Antibody Fv variants against an HTH hxlR-type domain-containing protein

The starting design is an antibody Fv modelled against an HTH hxlR-type domain-containing protein, where it sits over a loop and the neighbouring strands and helices.

Target sequence: MTIACTTGQHSDHDVYAAQCPCRAMLDLLANKWSALAIGALEEGPLRFGELQRCLQGVSPKVLTQTLRRLETFGFLDRTVIPAVPLHVEYSLTELGRSAAVPLGQLRSWVEENVDRSAAVQPCAGD

Starting design: VH: QVQLVQSGAEVKKPGSSVKVSCKASGYTPDEALISWVRQAPGQGLEWMGRIFLPNDSTNYAQKFQGRVTITADKSTSTAYMELSSLRSEDTAVYYCARLELDGLTEELEDYWGQGTTVTVSS VL: QSVLTQPPSASGTPGQRVTISCSGSSSNIGRHGANWYQQLPGTAPKLLIYDNDDRIRGVPDRFSGSKSGTSASLAISGLQSEDEADYYCAALDSSLDADVFGGGIKLTVL

Modelled complex:
């Protein structure tokens, strides 16, 4: 038996339904690297290396996978610049910029409230 | 790992044409740029032109416009540079250079052929 | 006359830091930045630095690049005998719609 949603309005899609296509979009956007990549691109296009340097700790493989999924879902554009140097620029689409708003709010909330969490410490105690 | 192997040395008469090949071995992704650069004896590098493989768009230095044609055959992973109306001043080593992006990191990778000596003499 | 101007030669001793300069214009280095190539004697050139200060994979971090206005510089710290080569700056030039090379600079390691 599915627990009925008690929040306000629902669209034609329901994130609590396991088969709803919006679950795939939520899964992508709830990933920390997706959220950080969208955030880093808010100020303008970036190259892969610039994104990797901004997203400290991400491996090249994980970043590549993240950017490809974001492109597939229509959140960013990948543009190859045929010059010396040959390079790729990533930029937010209109959809990507709209998603950056709620993700930015989440990022700000985390930054403002991290000290209130008992589990998150610089030297997470033993 | 990509290797670029160019065709052998050529001796040509003024007024003729030369076509230099540049074959890539190994895995060659489609997103690549092939440039042609020449170096006359004792001189510096001179950019001739380039081809962007995804759409075959070309760009030539004004000095060579009308005399140079750069093409690529993706089925054989071979690029070509043809220079017509040869003069003694065209005596040089001709290099192909390939820029591509690493499929994992999208970092720039640079590869050069060994060079092809073209001598133009009467 | 090369569109990009480099001194014809430079020298240093092992362990020194040397700086190689390149002068351009607003239509090339000023707008698009600079790339740097190394050509060891008897070999094909190779790209060292692109976009002013980005190293090609495998290039040691003792090679560094910079841009100031319409000029670019390549610095080599900890100079080694194998650094003896010709060095070329290069850039896209928007007025010519072409890549351009400097005349090259011969670096001698004493």
């Amino acid at each position: 038996m599915t627990i009925a949603c008690t929040t306000g309005q629902h669209s034609d899609h329901d994130v609590y339904a396991a088969q709803c296509p919006c679950r795939a979009m939520l899964d992508l956007l709830a990933n920390k690297w997706s959220a950080l990549a969208i955030g880093a691109l808010e100020e303008g296009p970036l190259r892969f290396g610039e994104l990797q340097r901004c997203l400290q700790g991400v491996s090249p493989k994980v970043l590549t996978q993240t950017l490809r999924r974001l492109e597939t879902f229509g959140f960013l554009d990948r543009t190859v610049i045929p010059a010396v140097p040959l390079h790729v620029e990533y930029s937010l689409t209109e959809l990507g910029r709209s998603a950056a708003v709620p993700l930015g709010q989440l990022r700000s909330w985390v930054e403002e409230n991290v000290d209130r969490s008992a589990a998150v410490q610089p030297c997470a105690g033993d | 790992q990509v290797q670029l192997v160019q065709s052998g040395a050529e001796v040509k008469k003024p007024g003729s044409s030369v076509k230099v090949s540049c074959k890539a071995s190994g895995y060659t992704p489609d997103e690549a740029l092939i440039s042609w650069v020449r170096q006359a004896p004792g001189q510096g590098l001179e950019w001739m032109g380039r081809i962007f493989l995804p759409n075959d768009s070309t760009n030539y230095a004004q000095k060579f416009q009308g005399r140079v044609t750069i093409t690529a055959d993706k089925s054989t992973s071979t690029a070509y540079m043809e220079l017509s109306s040869l003069r003694s001043e065209d005596t040089a080593v001709y290099y192909c250079a390939r820029l591509e992006l690493d499929g994992l990191t999208e970092e720039l990778e640079d590869y050069w052929g060994q060079g092809t000596t073209v001598t133009v003499s009467s | 006359q090369s569109v990009l101007t480099q001194p014809p030669s430079a020298s240093g001793t092992p362990g020194q830091r040397v700086t190689i300069s390149c002068s351009g214009s607003s239509s090339n280095i000023g707008r698009h930045g600079a790339n740097w190539y190394q050509q060891l004697p008897g070999t094909a050139p190779k790209l060292l630095i692109y976009d002013n200060d980005d190293r090609i994979r495998g290039v040691p971090d003792r090679f560094s690049g910079s841009k100031s206005g319409t000029s670019a510089s390549l610095a080599i710290s900890g100079l080694q005998s194998e650094d003896e080569a010709d060095y070329y700056c290069a850039a896209l030039d928007s007025s010519l719609d072409a890549d351009v090379f400097g005349g090259g600079i011969k670096l001698t390691v004493l």

Numbering is sequential along each chain. Binder residues are marked VH or VL, and all others belong to the target. The target's largely nonpolar loop, Pro82 to Leu86, lies against VH Leu33, VH Phe52, several CDR-H3 leucines and VL Tyr50. Around it, salt bridges join VH Glu31 to Arg78, VH Glu106 to Arg68 and Arg78, and VL Asp51 to Arg47.

Structures and binding changes alike are computed rather than measured, reflecting how a prediction model judges each variant's interface. Each trial mutates the working design, meaning the best so far, and is compared with it.

Trial 1. VH Ala32 grazes target Leu86, VH Arg50 grazes Pro82 and Ala83, and VH Phe52 rests against Val80, Pro82 and Leu86. How should VH Ala32Arg/Arg50Asn/Phe52Val rank against the working design in predicted binding? Result: Below it, and the mutations are dropped. The variant cannot be placed reliably on the target, so there are no contacts to explain the decline, and no single mutation can be blamed.

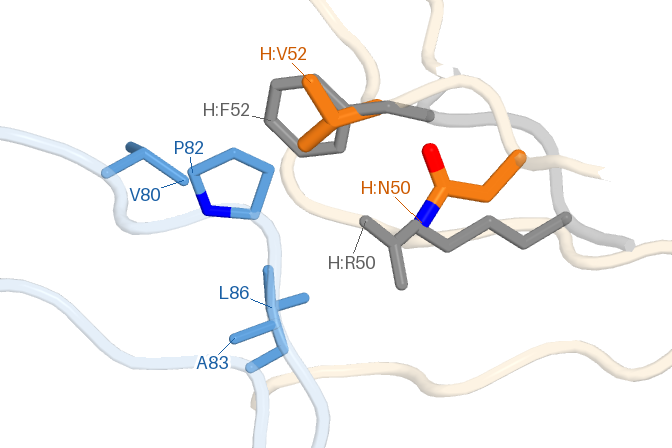
VH Arg50Asn/Phe52Val beside target Val80, Pro82, Ala83 and Leu86, with old side chains gray, new ones orange and target residues blue. The close-ups each come from a single predicted structure, whose polar contacts are dashed; the text counts only contacts that most of the models share.

Trial 2. VH Ala32, in CDR-H1, only just reaches target Leu86. Does VH Ala32Ser do anything to predicted binding? Result: Not really, and alanine stays. Serine makes the same marginal contact, which suggests that an added hydroxyl matters little here.

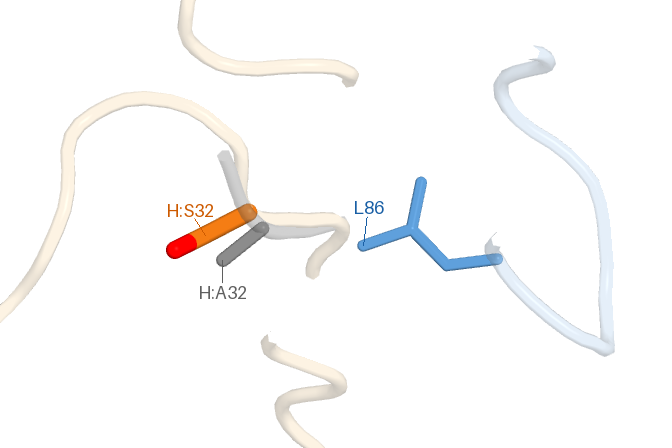
VH Ala32Ser beside target Leu86.

Trial 3. VH Leu99, in CDR-H3, lies against target Val84 and Leu86. Is VH Leu99Phe predicted to be a better, worse or equivalent binder? Result: Better, and it becomes the working design. The ring meets Pro85 and Leu86, and its flat face may suit the proline. The gain comes although VH Leu33 leaves Ala83, VL Tyr50 leaves Pro85, and VL Asn35 loses its hydrogen bond to the Val84 backbone.

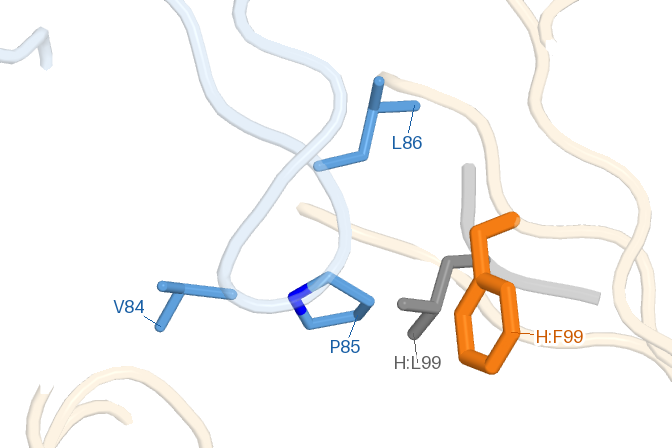
VH Leu99Phe with target Val84, Pro85 and Leu86.

Trial 4. VL Asn35, in CDR-L1, now only brushes target Val84 and Pro85. Where should VL Asn35Tyr rank in modelled binding? Result: Above the working design, so it is carried forward. Tyrosine presses against both residues, probably because its larger ring spans the gap. Elsewhere, VH Arg50 gains a hydrogen bond to the Pro82 backbone, VH Leu101 reaches Val80, and VH Leu33 shifts from Pro82 to Pro85.

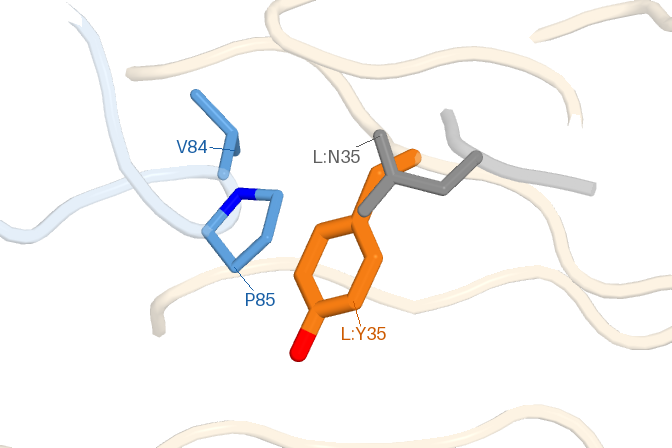
VL Asn35Tyr with target Val84 and Pro85.

Trial 5. VH Leu101 in CDR-H3 contacts target Val80 and Leu86, VL Tyr35 contacts Val84 and Pro85, and VL Asp53 in CDR-L2 forms a salt bridge with Arg47. Does VH Leu101Arg/VL Tyr35Asn/VL Asp53Tyr change predicted binding? Result: Yes, it strengthens it, and all three mutations are kept, including the return to asparagine. VH Arg101 hydrogen-bonds to the Leu86 backbone and lies along Val88, VL Asn35 touches Pro85, and VL Tyr53 leans on Arg53. VH Leu33 trades Pro85 for Pro82, Ala83 and Leu86, while VH Leu108 loses Leu86 and VL Asp51 loses a backbone hydrogen bond with Val84. The new contacts apparently outweigh the lost ones, but the credit cannot be divided among the mutations.

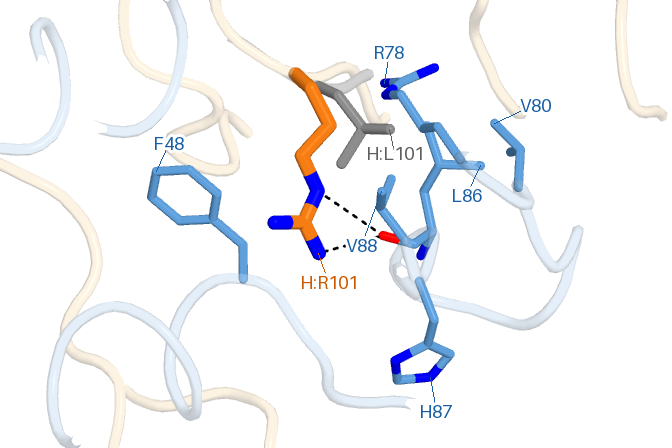
VH Leu101Arg among target Phe48, Arg78, Val80, Leu86, His87 and Val88.

Trial 6. VH Phe99 now sits against target Val84 and Pro85. Evaluate VH Phe99Met: is the expected binding better, worse or equivalent? Result: Far worse, so phenylalanine stays. Methionine touches Val84, Pro85 and Leu86, while VH Leu108 regains Leu86 and VL Tyr50 regains Pro85. However, VH Leu33 loses Leu86, VL Leu47 loses Pro85 and VL Leu92 loses Ala83. Since leucine also ranks below phenylalanine, a rigid aromatic ring may seat this loop better than a flexible nonpolar chain.

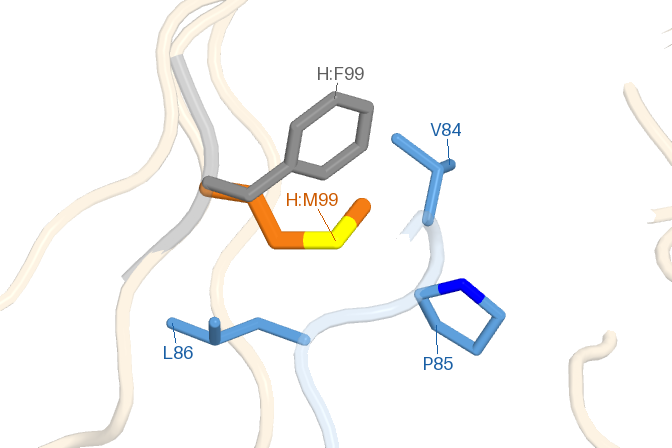
VH Phe99Met with target Val84, Pro85 and Leu86.

Trial 7. VH Phe52, in CDR-H2, covers target Val80, Pro82 and Leu86. How should VH Phe52Ile rank in predicted binding? Result: Level with the working design, which is retained. Isoleucine holds only Pro82. VH Leu33 moves from Pro82 and Ala83 to Pro85, and VH Arg50 loses its hydrogen bond to the Pro82 backbone, while VL Asn35 regains its bond to the Val84 backbone. These shifts may offset each other.

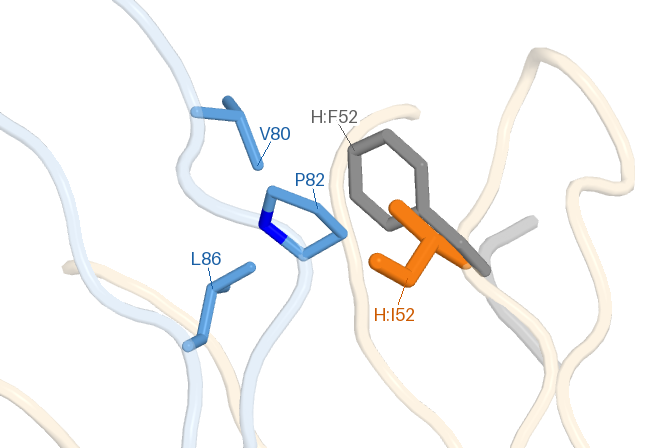
VH Phe52Ile with target Val80, Pro82 and Leu86.

Trial 8. VL Tyr53 rests on target Arg53. Does VL Tyr53Val affect computed binding at all? Result: Not really, and tyrosine remains. The shorter valine scarcely reaches Arg53, which suggests that the ring's contact contributes little.

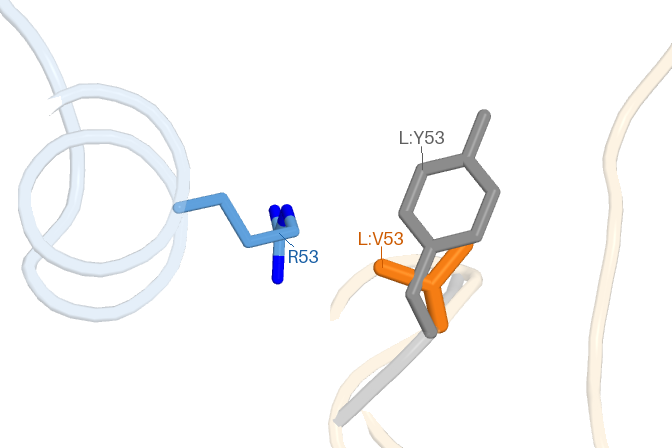
VL Tyr53Val beside target Arg53.

Trial 9. VL Leu92, in CDR-L3, contacts target Ala83. Is VL Leu92Ile expected to be a better, worse or equivalent binder? Result: Equivalent, and it is not adopted. Isoleucine keeps the Ala83 contact, and with the same size and nonpolar character it probably does the same job.

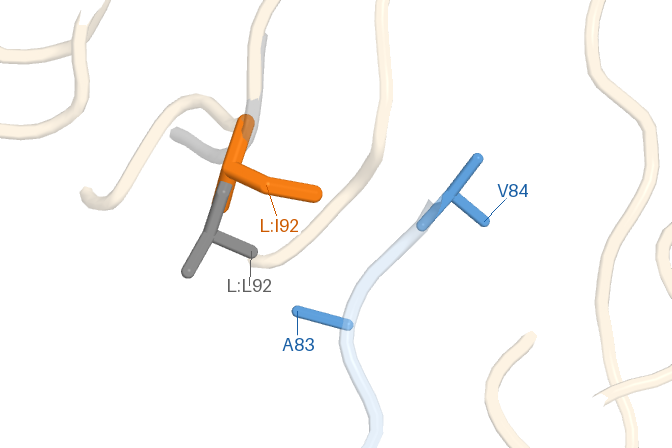
VL Leu92Ile with target Ala83 and Val84.

Trial 10. VH Arg101 hydrogen-bonds to the backbone of target Leu86 and touches Val88. Where should VH Arg101Ser rank in predicted binding? Result: Far below the working design, so arginine stays. Serine only skims Arg78, Leu86 and Val88, and a new contact between VH Ser35 and Val84 does not compensate. Arginine's length probably lets it supply both packing and a hydrogen bond at a distance serine cannot cover.

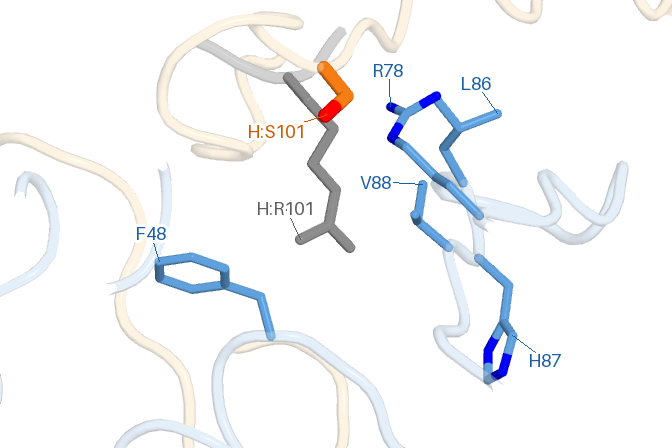
VH Arg101Ser among target Phe48, Arg78, Leu86, His87 and Val88.

Trial 11. VH Leu104, in CDR-H3, now has only glancing contact with target Pro60, Lys61 and Thr64. Does VH Leu104Asp alter modelled binding? Result: Not really, and leucine is retained. Aspartate brushes the same residues and Arg68. A negative charge might seem to suit the nearby lysine and arginine, but no salt bridge appears, perhaps because the side chain is too peripheral.

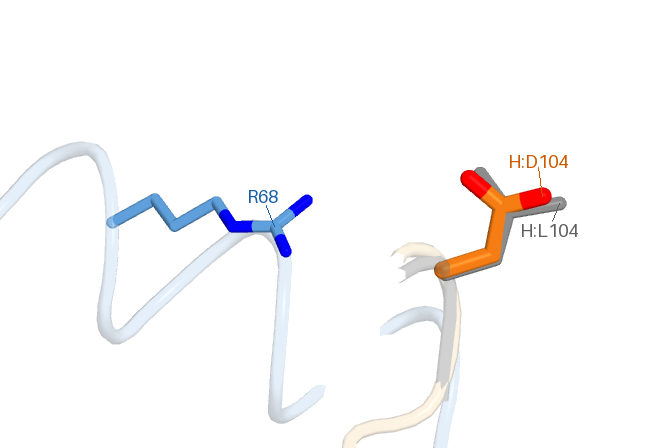
VH Leu104Asp beside target Arg68.

Trial 12. VL Leu92 still lies against target Ala83. Evaluate VL Leu92Trp: is the predicted binding better, worse or equivalent? Result: Better, and tryptophan joins the working design. It covers both Ala83 and Val84, although VH Leu33 gives up Ala83. The broad indole ring likely buries more of the loop than leucine or isoleucine can.

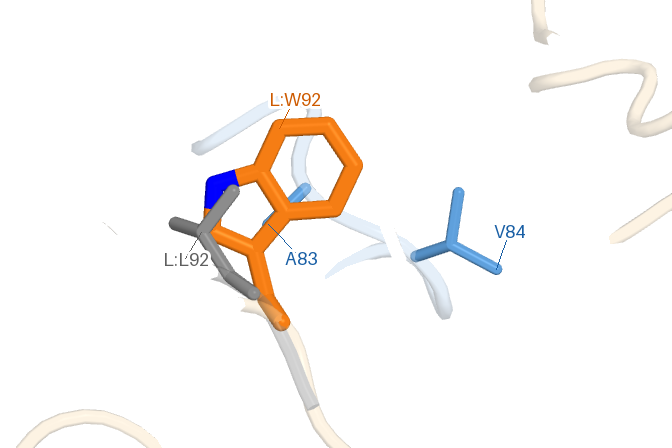
VL Leu92Trp with target Ala83 and Val84.

Trial 13. VL Trp92 spans target Ala83 and Val84. How should VL Trp92Ser rank in computed binding? Result: Below the working design, so tryptophan stays. Serine hardly reaches either residue, and VH Arg50 loses contact with Val84. Taken together, the variants at this position suggest that nonpolar bulk is what helps.

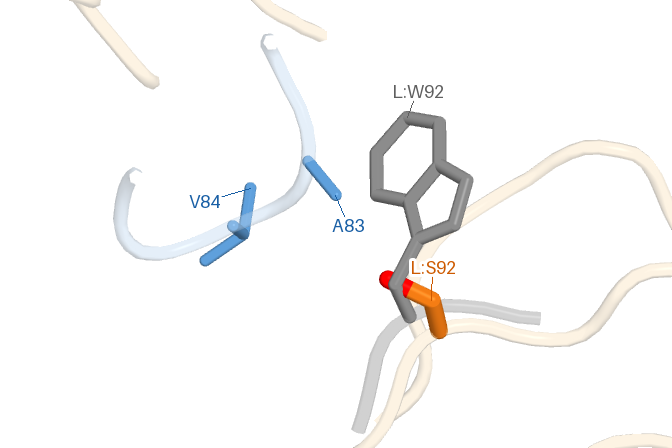
VL Trp92Ser with target Ala83 and Val84.

Trial 14. VH Leu108, in CDR-H3, sits against target Pro85. Does VH Leu108Phe do anything to predicted binding? Result: Yes, it weakens it greatly, and leucine stays. Phenylalanine touches both Pro85 and Leu86, so the contacts do not explain the decline. The ring may be a poor fit for the available space.

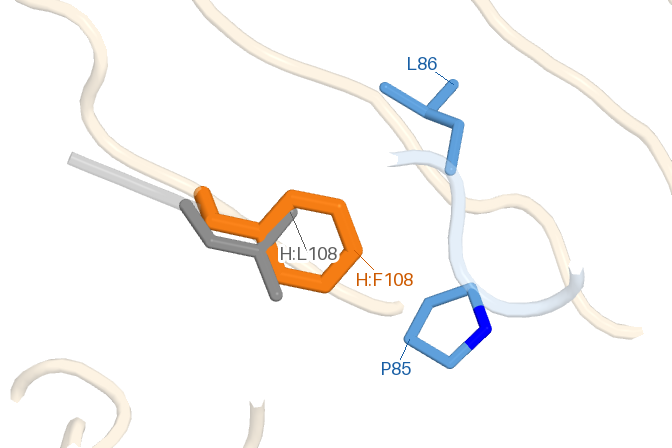
VH Leu108Phe with target Pro85 and Leu86.

The best design overall comes from trial 12 and carries VH Leu99Phe/Leu101Arg and VL Asp53Tyr/Leu92Trp. Its interface is modelled with confidence, and its predicted binding is far better than that of the start.

Final design: VH: QVQLVQSGAEVKKPGSSVKVSCKASGYTPDEALISWVRQAPGQGLEWMGRIFLPNDSTNYAQKFQGRVTITADKSTSTAYMELSSLRSEDTAVYYCARFERDGLTEELEDYWGQGTTVTVSS VL: QSVLTQPPSASGTPGQRVTISCSGSSSNIGRHGANWYQQLPGTAPKLLIYDNYDRIRGVPDRFSGSKSGTSASLAISGLQSEDEADYYCAAWDSSLDADVFGGGIKLTVL

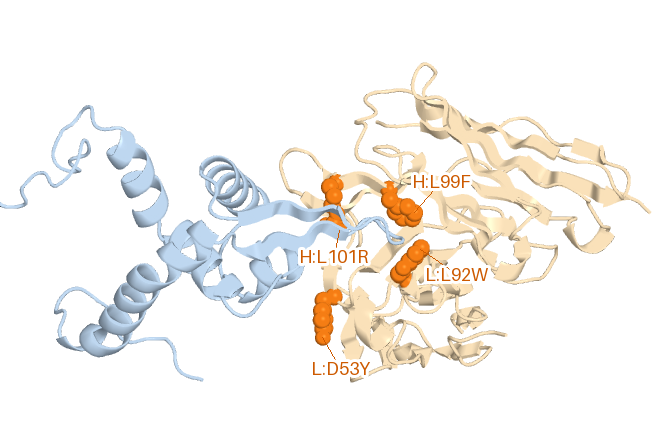
The whole final complex, with the target pale blue, the binder pale orange and side chains that differ from the start as orange spheres.

The predictions favor a binder that encloses the target loop from Pro82 to Leu86. They prefer an aromatic ring at VH 99 against Val84 and Pro85, a large aromatic at VL 92 over Ala83 and Val84, and leucine over phenylalanine at VH 108 beside Pro85. At VH 101 they favor a long hydrogen-bond donor, arginine, reaching the Leu86 backbone. Around this core, VH Glu31 and VH Glu106 pair with Arg78, VL Asp51 with Arg47 and VL Asp54 with Arg53, although no trial tests these acidic residues.

VH 32, VH 52, VH 104 and VL 53 each tolerate the one substitution tried alone from the working design. The predictions argue against serine at VH 101 or VL 92, methionine at VH 99, phenylalanine at VH 108, and the combination VH Ala32Arg/Arg50Asn/Phe52Val. A side chain that touches more target residues does not necessarily improve predicted binding, so its shape needs to be matched to each position.